# Reading a nanobody interface on an anti-sigma factor antagonist

The starting design is a nanobody (VHH) modelled against an anti-sigma factor antagonist from an unclassified Kitasatospora. Every structure and binding outcome here comes from computation, with no experimental measurement.

Target sequence: MFNAHMGRVGPGVVVLALEGELDYHSVVQVDEALAAVQEDGPVNVLIADCAALDYCDSTGVSALIRCYTAVQGAGGSFRIAEIPANLGRMFEITGLSSLFTCHDTVAAALKDVAAQAGDGSDEAGAAVPSELTEEGQWR

Starting nanobody: EVQLVESGGGLVQTGGSLRLSCTASGSISSFYLIGWYRQVPGTQYELVAGIVRGDDIVYEDSVKGRFTISRDNAKNTLYLQMNSLKPEDTGMYYCAGFRLGIDPTSWGQGTQVTVSS

The predicted pose of the binder on its target:
């Protein structure tokens, strides 16, 4: 029983909330969610919210690495937040915690993104008010 | 779909205070992230203050200790108390709410805050 919930929370900032067990039965949901959000618009930062992640095996880790690779290949960055204590060792052994920037909370990840955005190098954000739709969606 | 309407902006002198309000047409407790964003012309939007999952609060470093985000779920209203205002706080302030698994981000139309020296 697994859900991958995507949401844009700022210009080019996307949260992927992972719920349940990320394994070979469920990894396709992560791949599909990422593809959809990248088609919708730029993903400069993807934050994986792992607070509700109950289980993650090596297949699940591979899916997270694919997220990293896809986001970085499009010029963005990938962050992981709130790794449950019972999964921390698995993430260390597989190298995920060393490969990506990890945060204790989603709030900490959002704060770090805000500080880095001060560099002013968001190529899509120069005309953001003209890209905001009538429904309030980022474009 | 939840609509957000901001109020409380205006012109204030350096060191002054403003209280922004954001009234929602529906429950604000359903948002994964609800918060205040601001834009200085020619820059990208920045998160000023937000509430994640209804309990974790984030502040941009430059406003920490001066601004306070709060909410009244019964009134479906989000607040930003802005104290010790500085000219660099000048900008358009937006209330925004984000739900996971639902396409529309809810944004207000913005309220202008201008801090004179």
């Amino acid at each position: 029983m697994f859900n991958a919930h995507m949401g844009r929370v700022g210009p080019g900032v996307v949260v992927l909330a992972l719920e349940g067990e990320l394994d070979y039965h469920s990894v396709v949901q992560v791949d599909e969610a990422l593809a959809a959000v990248q088609e919708d618009g730029p993903v400069n930062v993807l934050i994986a919210d792992c607070a509700a992640l109950d289980y993650c095996d090596s297949t699940g880790v591979s899916a997270l690495i694919r997220c990293y690779t896809a986001v970085q290949g499009a010029g963005g960055s990938f962050r992981i937040a709130e790794i449950p204590a019972n999964l921390g060792r698995m993430f260390e052994i597989t190298g995920l915690s060393s490969l990506f920037t990890c945060h204790d909370t989603v709030a900490a990840a959002l704060k770090d993104v805000a500080a880095q955005a001060g560099d002013g190098s968001d190529e899509a954000g120069a005309a953001v008010p003209s890209e905001l739709t009538e429904e309030g969606q980022w474009r | 779909e939840v609509q957000l309407v901001e109020s409380g902006g205006g012109l204030v002198q350096t060191g002054g205070s403003l209280r922004l309000s954001c009234t929602a047409s529906g429950s604000i407790s359903s948002f994964y992230l609800i918060g205040w964003y601001r834009q200085v012309p020619g820059t990208q939007y920045e998160l000023v203050a937000g509430i994640v999952r209804g309990d974790d609060i984030v502040y941009e470093d430059s406003v920490k200790g001066r601004f306070t985000i709060s909410r009244d779920n019964a009134k479906n209203t989000l607040y930003l108390q802005m104290n010790s205002l500085k000219p660099e706080d000048t900008g358009m302030y937006y209330c925004a709410g984000f739900r996971l698994g639902i396409d529309p981000t809810s944004w207000g139309q913005g309220t202008q805050v201008t801090v004179s020296s």

Numbering is sequential along each chain, not an antibody scheme. Residues are the nanobody's unless marked as the target's.

CDR3 lies along a target strand, with Phe98 against target Val9 and Leu100 against target His5, Met6 and Val15. In CDR1, Tyr32 contacts target Val15 and Asp49. CDR2 rests Val52 and Val58 on the helix around target Ala107, while Arg53 pairs with target Asp49 and Glu82. In the framework, Asp61 forms a salt bridge with target Lys111, and Tyr45 and Trp107 meet the target's C-terminal tail.

## 1. R53K/F98L

Arg53 bridges target Asp49 and Glu82, and Phe98 packs against target Val9. The variant is predicted to bind more tightly and becomes the running best. Lys53 keeps both salt bridges, Leu98 touches target Gly7 and Val9, and Thr105 gains a hydrogen bond to the backbone of target Arg8. The smaller leucine may let CDR3 settle against the strand, though either mutation could contribute.

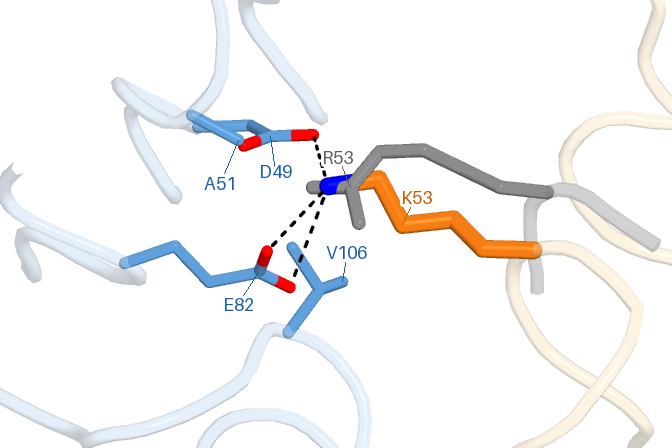
R53K beside target Asp49 and Glu82, with the old side chain gray, the new one orange and target residues blue. Each close-up shows one of several predicted models, with close polar atoms joined by dashes; the description keeps to bonds found in a majority of the models.

## 2. Y32V/L33V/T105Y

Tyr32 packs on target Val15 and hydrogen-bonds to target Asp49, Leu33 touches target Val9, and Thr105 bonds to target Arg8. Predicted binding is much weaker, and no reliable pose emerges. Two shortened side chains and one bulky addition disturb three contact points, so the cause is unresolved.

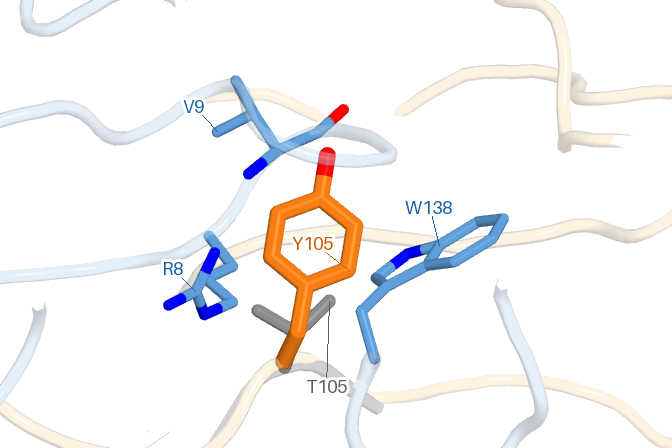
T105Y near target Arg8, Val9 and Trp138, overlaid on the earlier pose.

## 3. Y32P/D56I/L98F

Besides Tyr32, this changes Leu98 on the target strand and CDR2's Asp56, which touches target Ala107 near the like-charged target Glu82. The variant is expected to be a much weaker binder and cannot be placed confidently. Proline removes tyrosine's hydrogen bond and constrains the backbone, one of several possible causes.

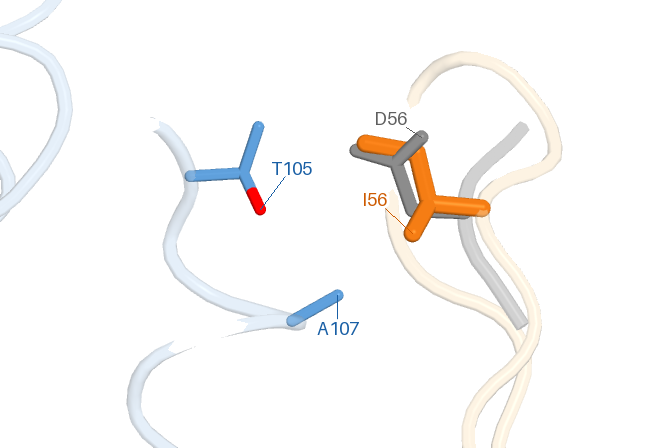
D56I near target Thr105 and Ala107, overlaid on the earlier pose.

## 4. D56T

Here Asp56 alone changes, losing its negative charge near target Glu82. The variant is predicted to bind more weakly, with an uncertain pose. Removing a possible repulsion is evidently insufficient, and threonine's branch next to the backbone may suit this loop poorly.

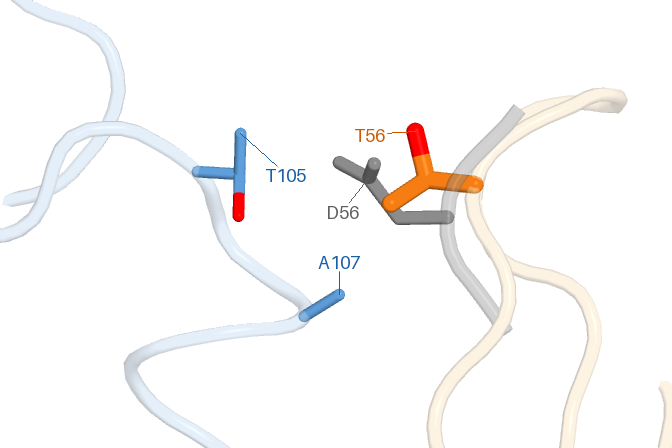
D56T beside target Thr105 and Ala107.

## 5. K53N

Lys53 supplies a positive charge to target Asp49 and Glu82. With asparagine there, the nanobody is expected to be a much weaker binder and has no dependable pose. A short, neutral amide cannot form either salt bridge, which probably explains the loss.

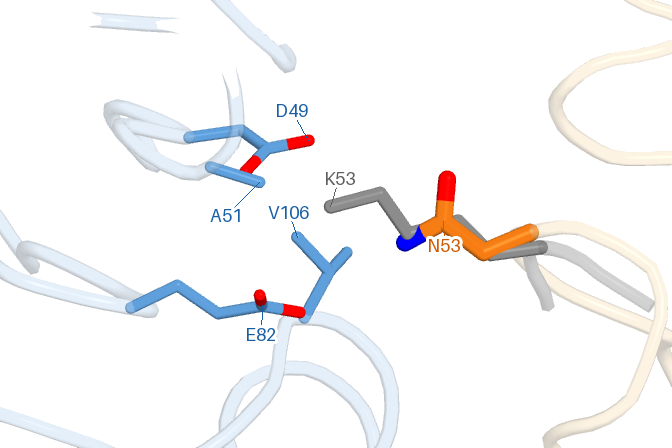
K53N beside target Asp49 and Glu82.

## 6. L33F/D56N/D103E

Leu33 packs on target Val9, Asp56 sits near target Glu82, and CDR3's Asp103 has no steady partner. This variant is predicted to bind far more tightly, and all three mutations enter the running best.

Phe33 spans target Val9 and Leu110, linking strand and helix. Asn56 only grazes the target, and Glu103 remains unpartnered. Framework Tyr37 and Leu47 gain contacts with target Pro11 and Ala114, respectively. Fuller hydrophobic packing and reduced repulsion are both plausible, but neither is tested alone.

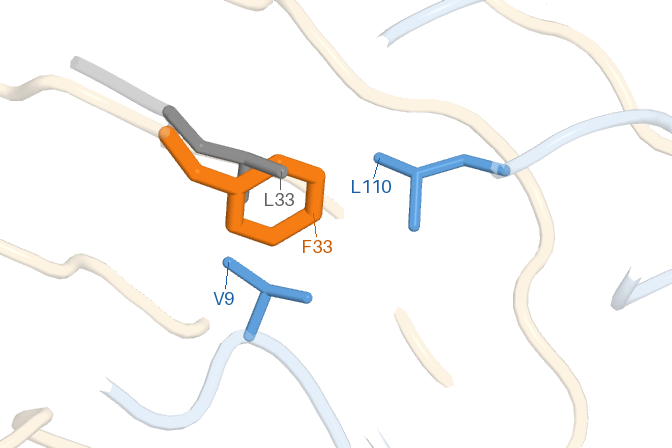
L33F beside target Val9 and Leu110.

## 7. Y32F/K53S

Tyr32 and Lys53 both engage target Asp49, and the lysine also reaches target Glu82. The variant is expected to be a far weaker binder, without a trustworthy pose. Phenylalanine keeps the ring but lacks the hydroxyl, and serine lacks the charge. Given variant 5, losing lysine could be enough.

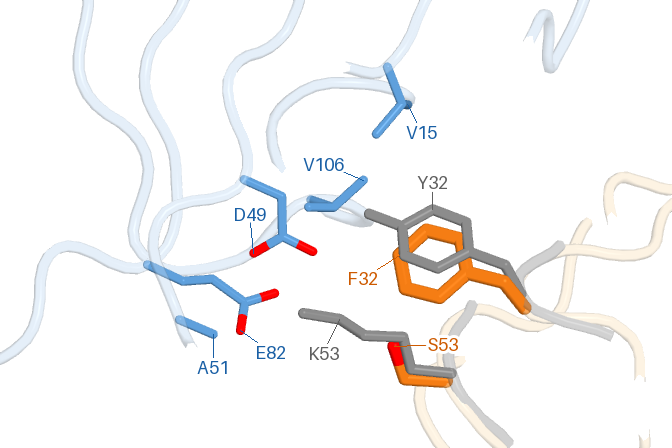
Y32F/K53S near target Val15, Asp49 and Glu82, overlaid on the earlier pose.

## 8. L98F

Leu98 rests on target Gly7 in the running best. Restoring phenylalanine is predicted to weaken binding greatly. The ring touches target Gly7, Arg8 and Val9, but Tyr37 and Tyr45 lose target Pro11, and Leu47 loses target Ala114. Extra bulk here probably shifts the framework away, so more local contact can cost packing elsewhere.

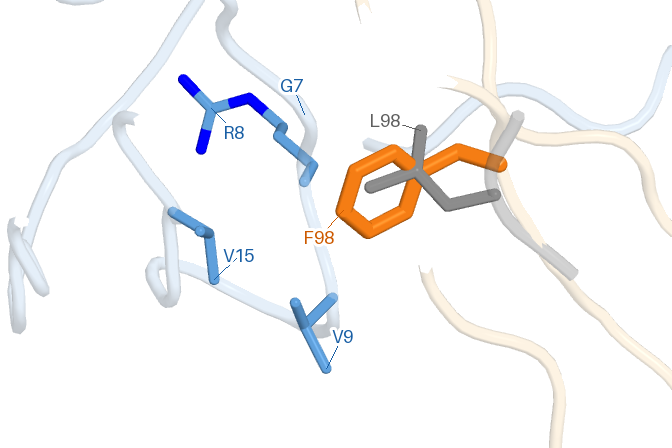
L98F beside target Gly7, Arg8 and Val9.

## 9. Y32P/V52I

Tyr32 contacts target Val15 and Asp49, while Val52 packs on target Val106 and Ala107. A much weaker binder is expected, and its placement is uncertain. Losing the tyrosine and crowding the helix are both possible explanations.

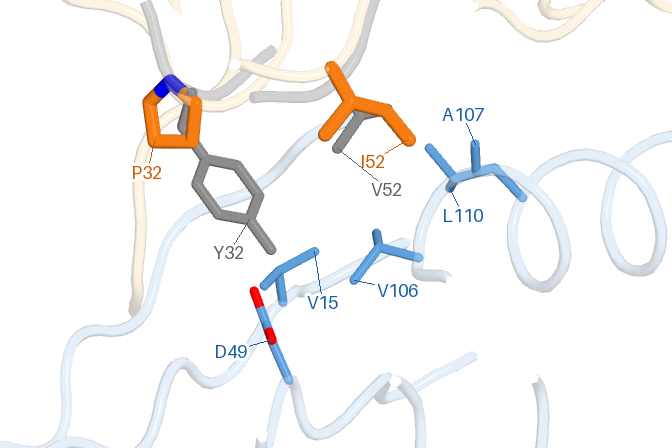
Y32P/V52I near target Val15, Asp49, Val106 and Ala107, overlaid on the earlier pose.

## 10. V52I/Y59E/G101N

Val52 lies on the target helix, CDR2's Tyr59 brushes target Lys111, and CDR3's Gly101 grazes target His5. The combination is predicted to bind much more weakly. Yet Ile52 adds contact with target Leu110 and Asn101 hydrogen-bonds to target His5, while Glu59 forms no salt bridge. These contacts do not explain the decline.

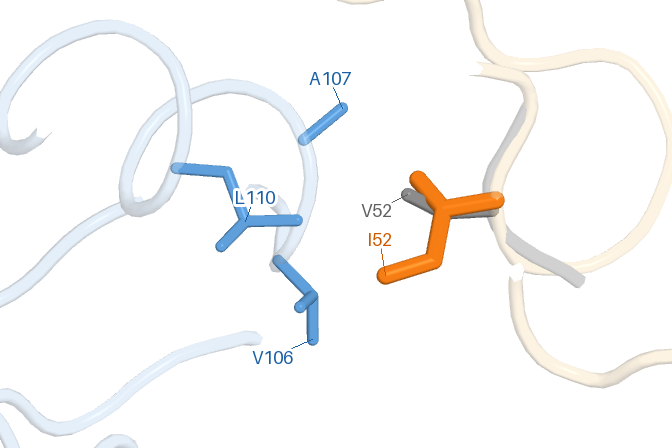
V52I beside target Val106, Ala107 and Leu110.

## 11. Y32L/F33T

These CDR1 rings cover target Val15, Val9 and Leu110, with Tyr32 also bonding to target Asp49. Replacing both gives a much weaker predicted binder with no reliable pose. Leucine cannot make that hydrogen bond, and threonine is probably too small to span strand and helix.

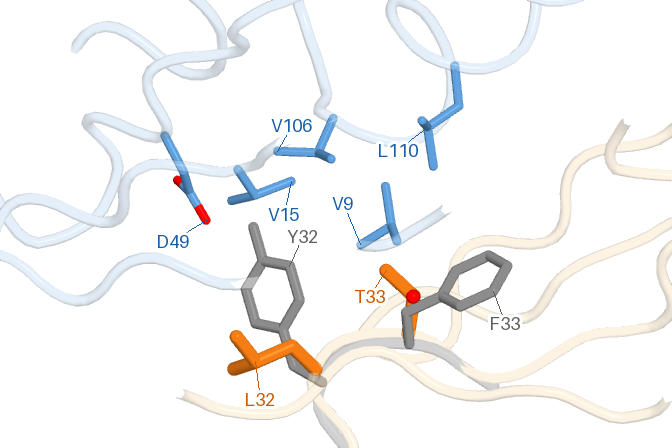
Y32L/F33T near target Val9, Val15, Asp49 and Leu110, overlaid on the earlier pose.

## 12. I34V

Ile34 in CDR1 makes no steady contact with the target. The variant is expected to be a stronger binder and becomes the running best. Val34 has no target partner either, but Trp107 gains target Pro11 while Thr105 loses target Trp138. The effect is presumably indirect, perhaps through the nanobody's internal packing.

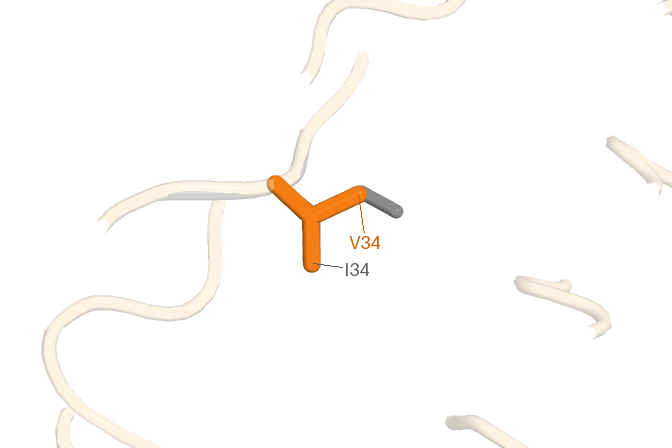
I34V, with no target residue close enough to be drawn.

## 13. G101S

Gly101 makes only glancing contact with target His5. With serine, the nanobody is predicted to bind much more weakly. Ser101 merely brushes target Met6, and Thr105 regains target Trp138. The contacts offer little explanation, but CDR3 may need a backbone shape that glycine adopts most easily.

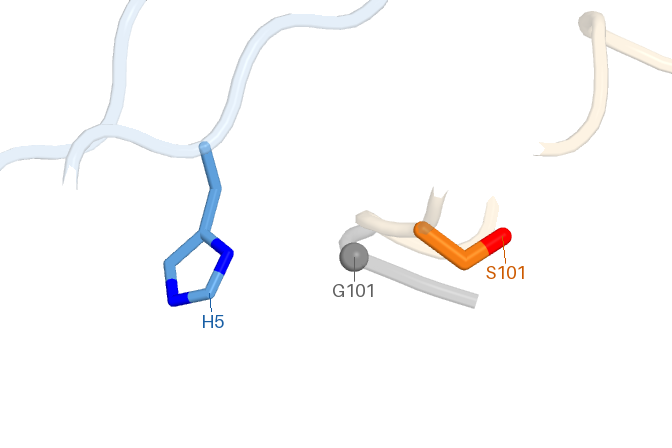
G101S near target His5.

## 14. F33H/L98I

Phe33 spans target Val9 and Leu110, and Leu98 covers target Gly7. The variant is expected to be a far weaker binder and finds no confident placement. Histidine brings polarity to a hydrophobic patch, and isoleucine moves a branch toward the backbone. Either could spoil the fit.

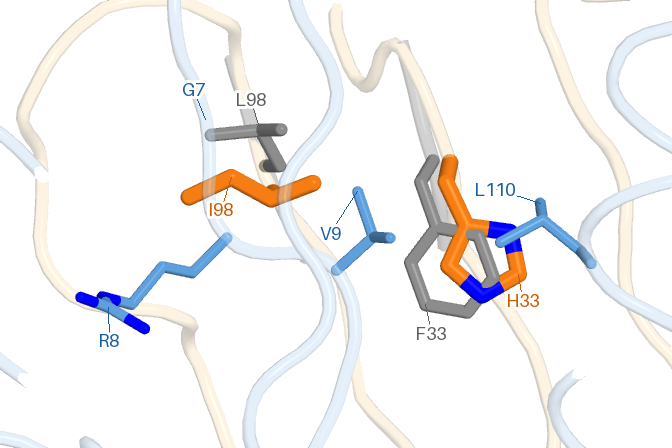
F33H/L98I near target Gly7, Val9 and Leu110, overlaid in one close-up.

## 15. I57F/G101P

Ile57 in CDR2 lightly touches target Ala107, as Gly101 does target His5. Predicted binding weakens sharply. Phe57 adds little and Pro101 packs on target His5, but Leu100 loses target Met6 and Trp107 loses target Pro11. Proline may distort CDR3, consistent with variant 13, although it is not tested alone.

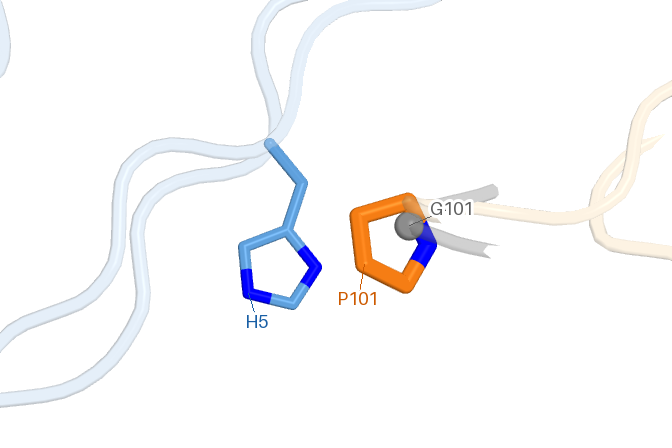
G101P near target His5.

## 16. L100K/S106R

In CDR3, Leu100 packs on target His5 and Met6, and Ser106 skims target Gly136. The pair is predicted to bind far more weakly. Lys100 forms a salt bridge with target Glu19, and Arg106 bonds to the backbone of target Glu135. However, packing on target Met6 and Ala114 disappears, and the new polar contacts may not repay that loss.

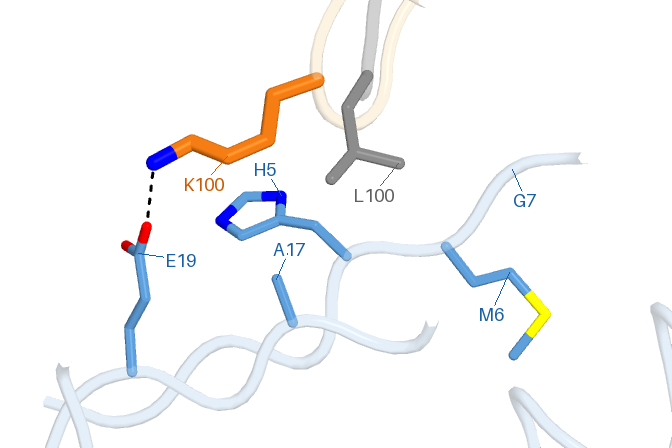
L100K beside target His5, Met6 and Glu19.

## 17. L98F

Leu98, still against target Gly7, is now replaced in the design carrying Val34. The variant is expected to be a much weaker binder, this time without a dependable pose. As in variant 8, the ring is probably too bulky here.

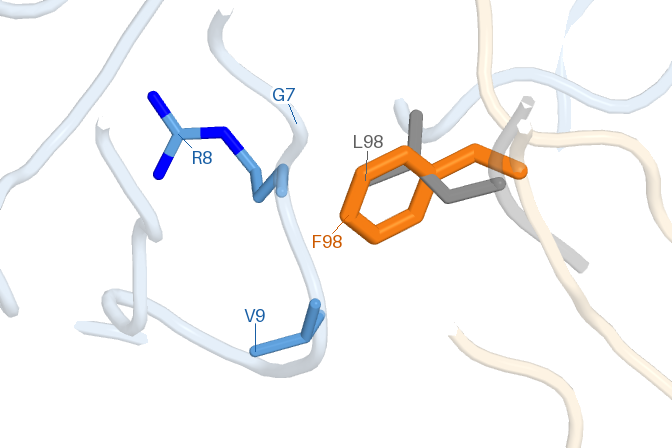
L98F beside target Gly7, Arg8 and Val9.

## 18. Y32T/L100R

Tyr32 engages target Val15 and Asp49, and Leu100 covers target His5 and Met6. This variant is predicted to bind much more weakly, and its pose is unresolved. Threonine lacks tyrosine's reach, and arginine puts charge where leucine packed. Either could be responsible.

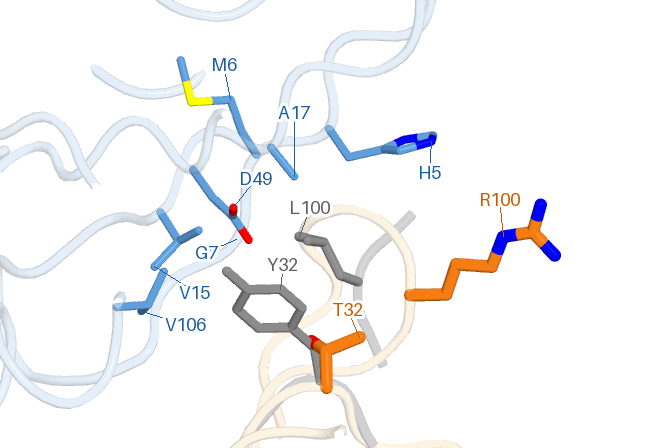
Y32T/L100R near target His5, Met6, Val15 and Asp49, overlaid on the earlier pose.

## The resulting design

The overall best is variant 12, carrying L33F/I34V/R53K/D56N/F98L/D103E. Its interface is modelled with confidence, and it is predicted to bind far more tightly than the starting nanobody.

Final sequence: EVQLVESGGGLVQTGGSLRLSCTASGSISSFYFVGWYRQVPGTQYELVAGIVKGDNIVYEDSVKGRFTISRDNAKNTLYLQMNSLKPEDTGMYYCAGLRLGIEPTSWGQGTQVTVSS

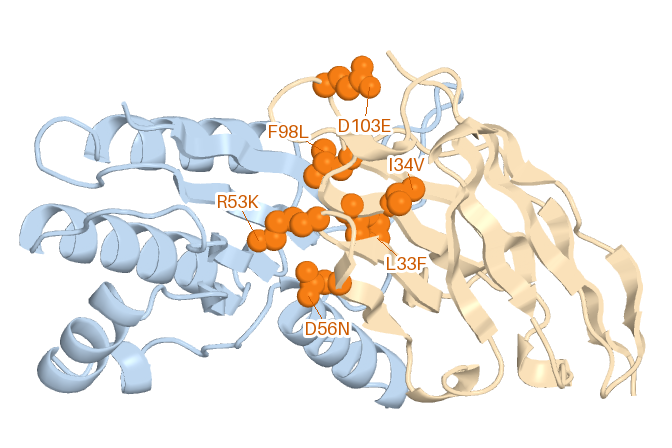
The final complex, with the target pale blue, the nanobody pale orange and side chains that differ from the start as orange spheres.

## What the predictions favor

The predictions favor hydrophobic coverage of the target's strand and helix: Phe33 across target Val9 and Leu110, Leu98 over target Gly7, Leu100 on target His5 and Met6, and Val52 on target Val106 and Ala107. Framework Tyr37, Tyr45, Leu47 and Trp107 extend that coverage to target Pro11, Ala114 and the tail.

Target Asp49 and Glu82 call for a long, positively charged side chain at nanobody position 53. Tyr32 adds a hydrogen bond and packing, and every variant replacing it fares much worse, though always alongside other mutations. The models also favor Gly101 and, away from the target, Val34.

The clearest changes to avoid are phenylalanine at 98, asparagine at 53, threonine at 56 and serine at 101. Charge at 100 and smaller or polar residues at 33 look unfavorable too, on evidence from combined mutations only. A new contact is most promising when the surrounding packing survives.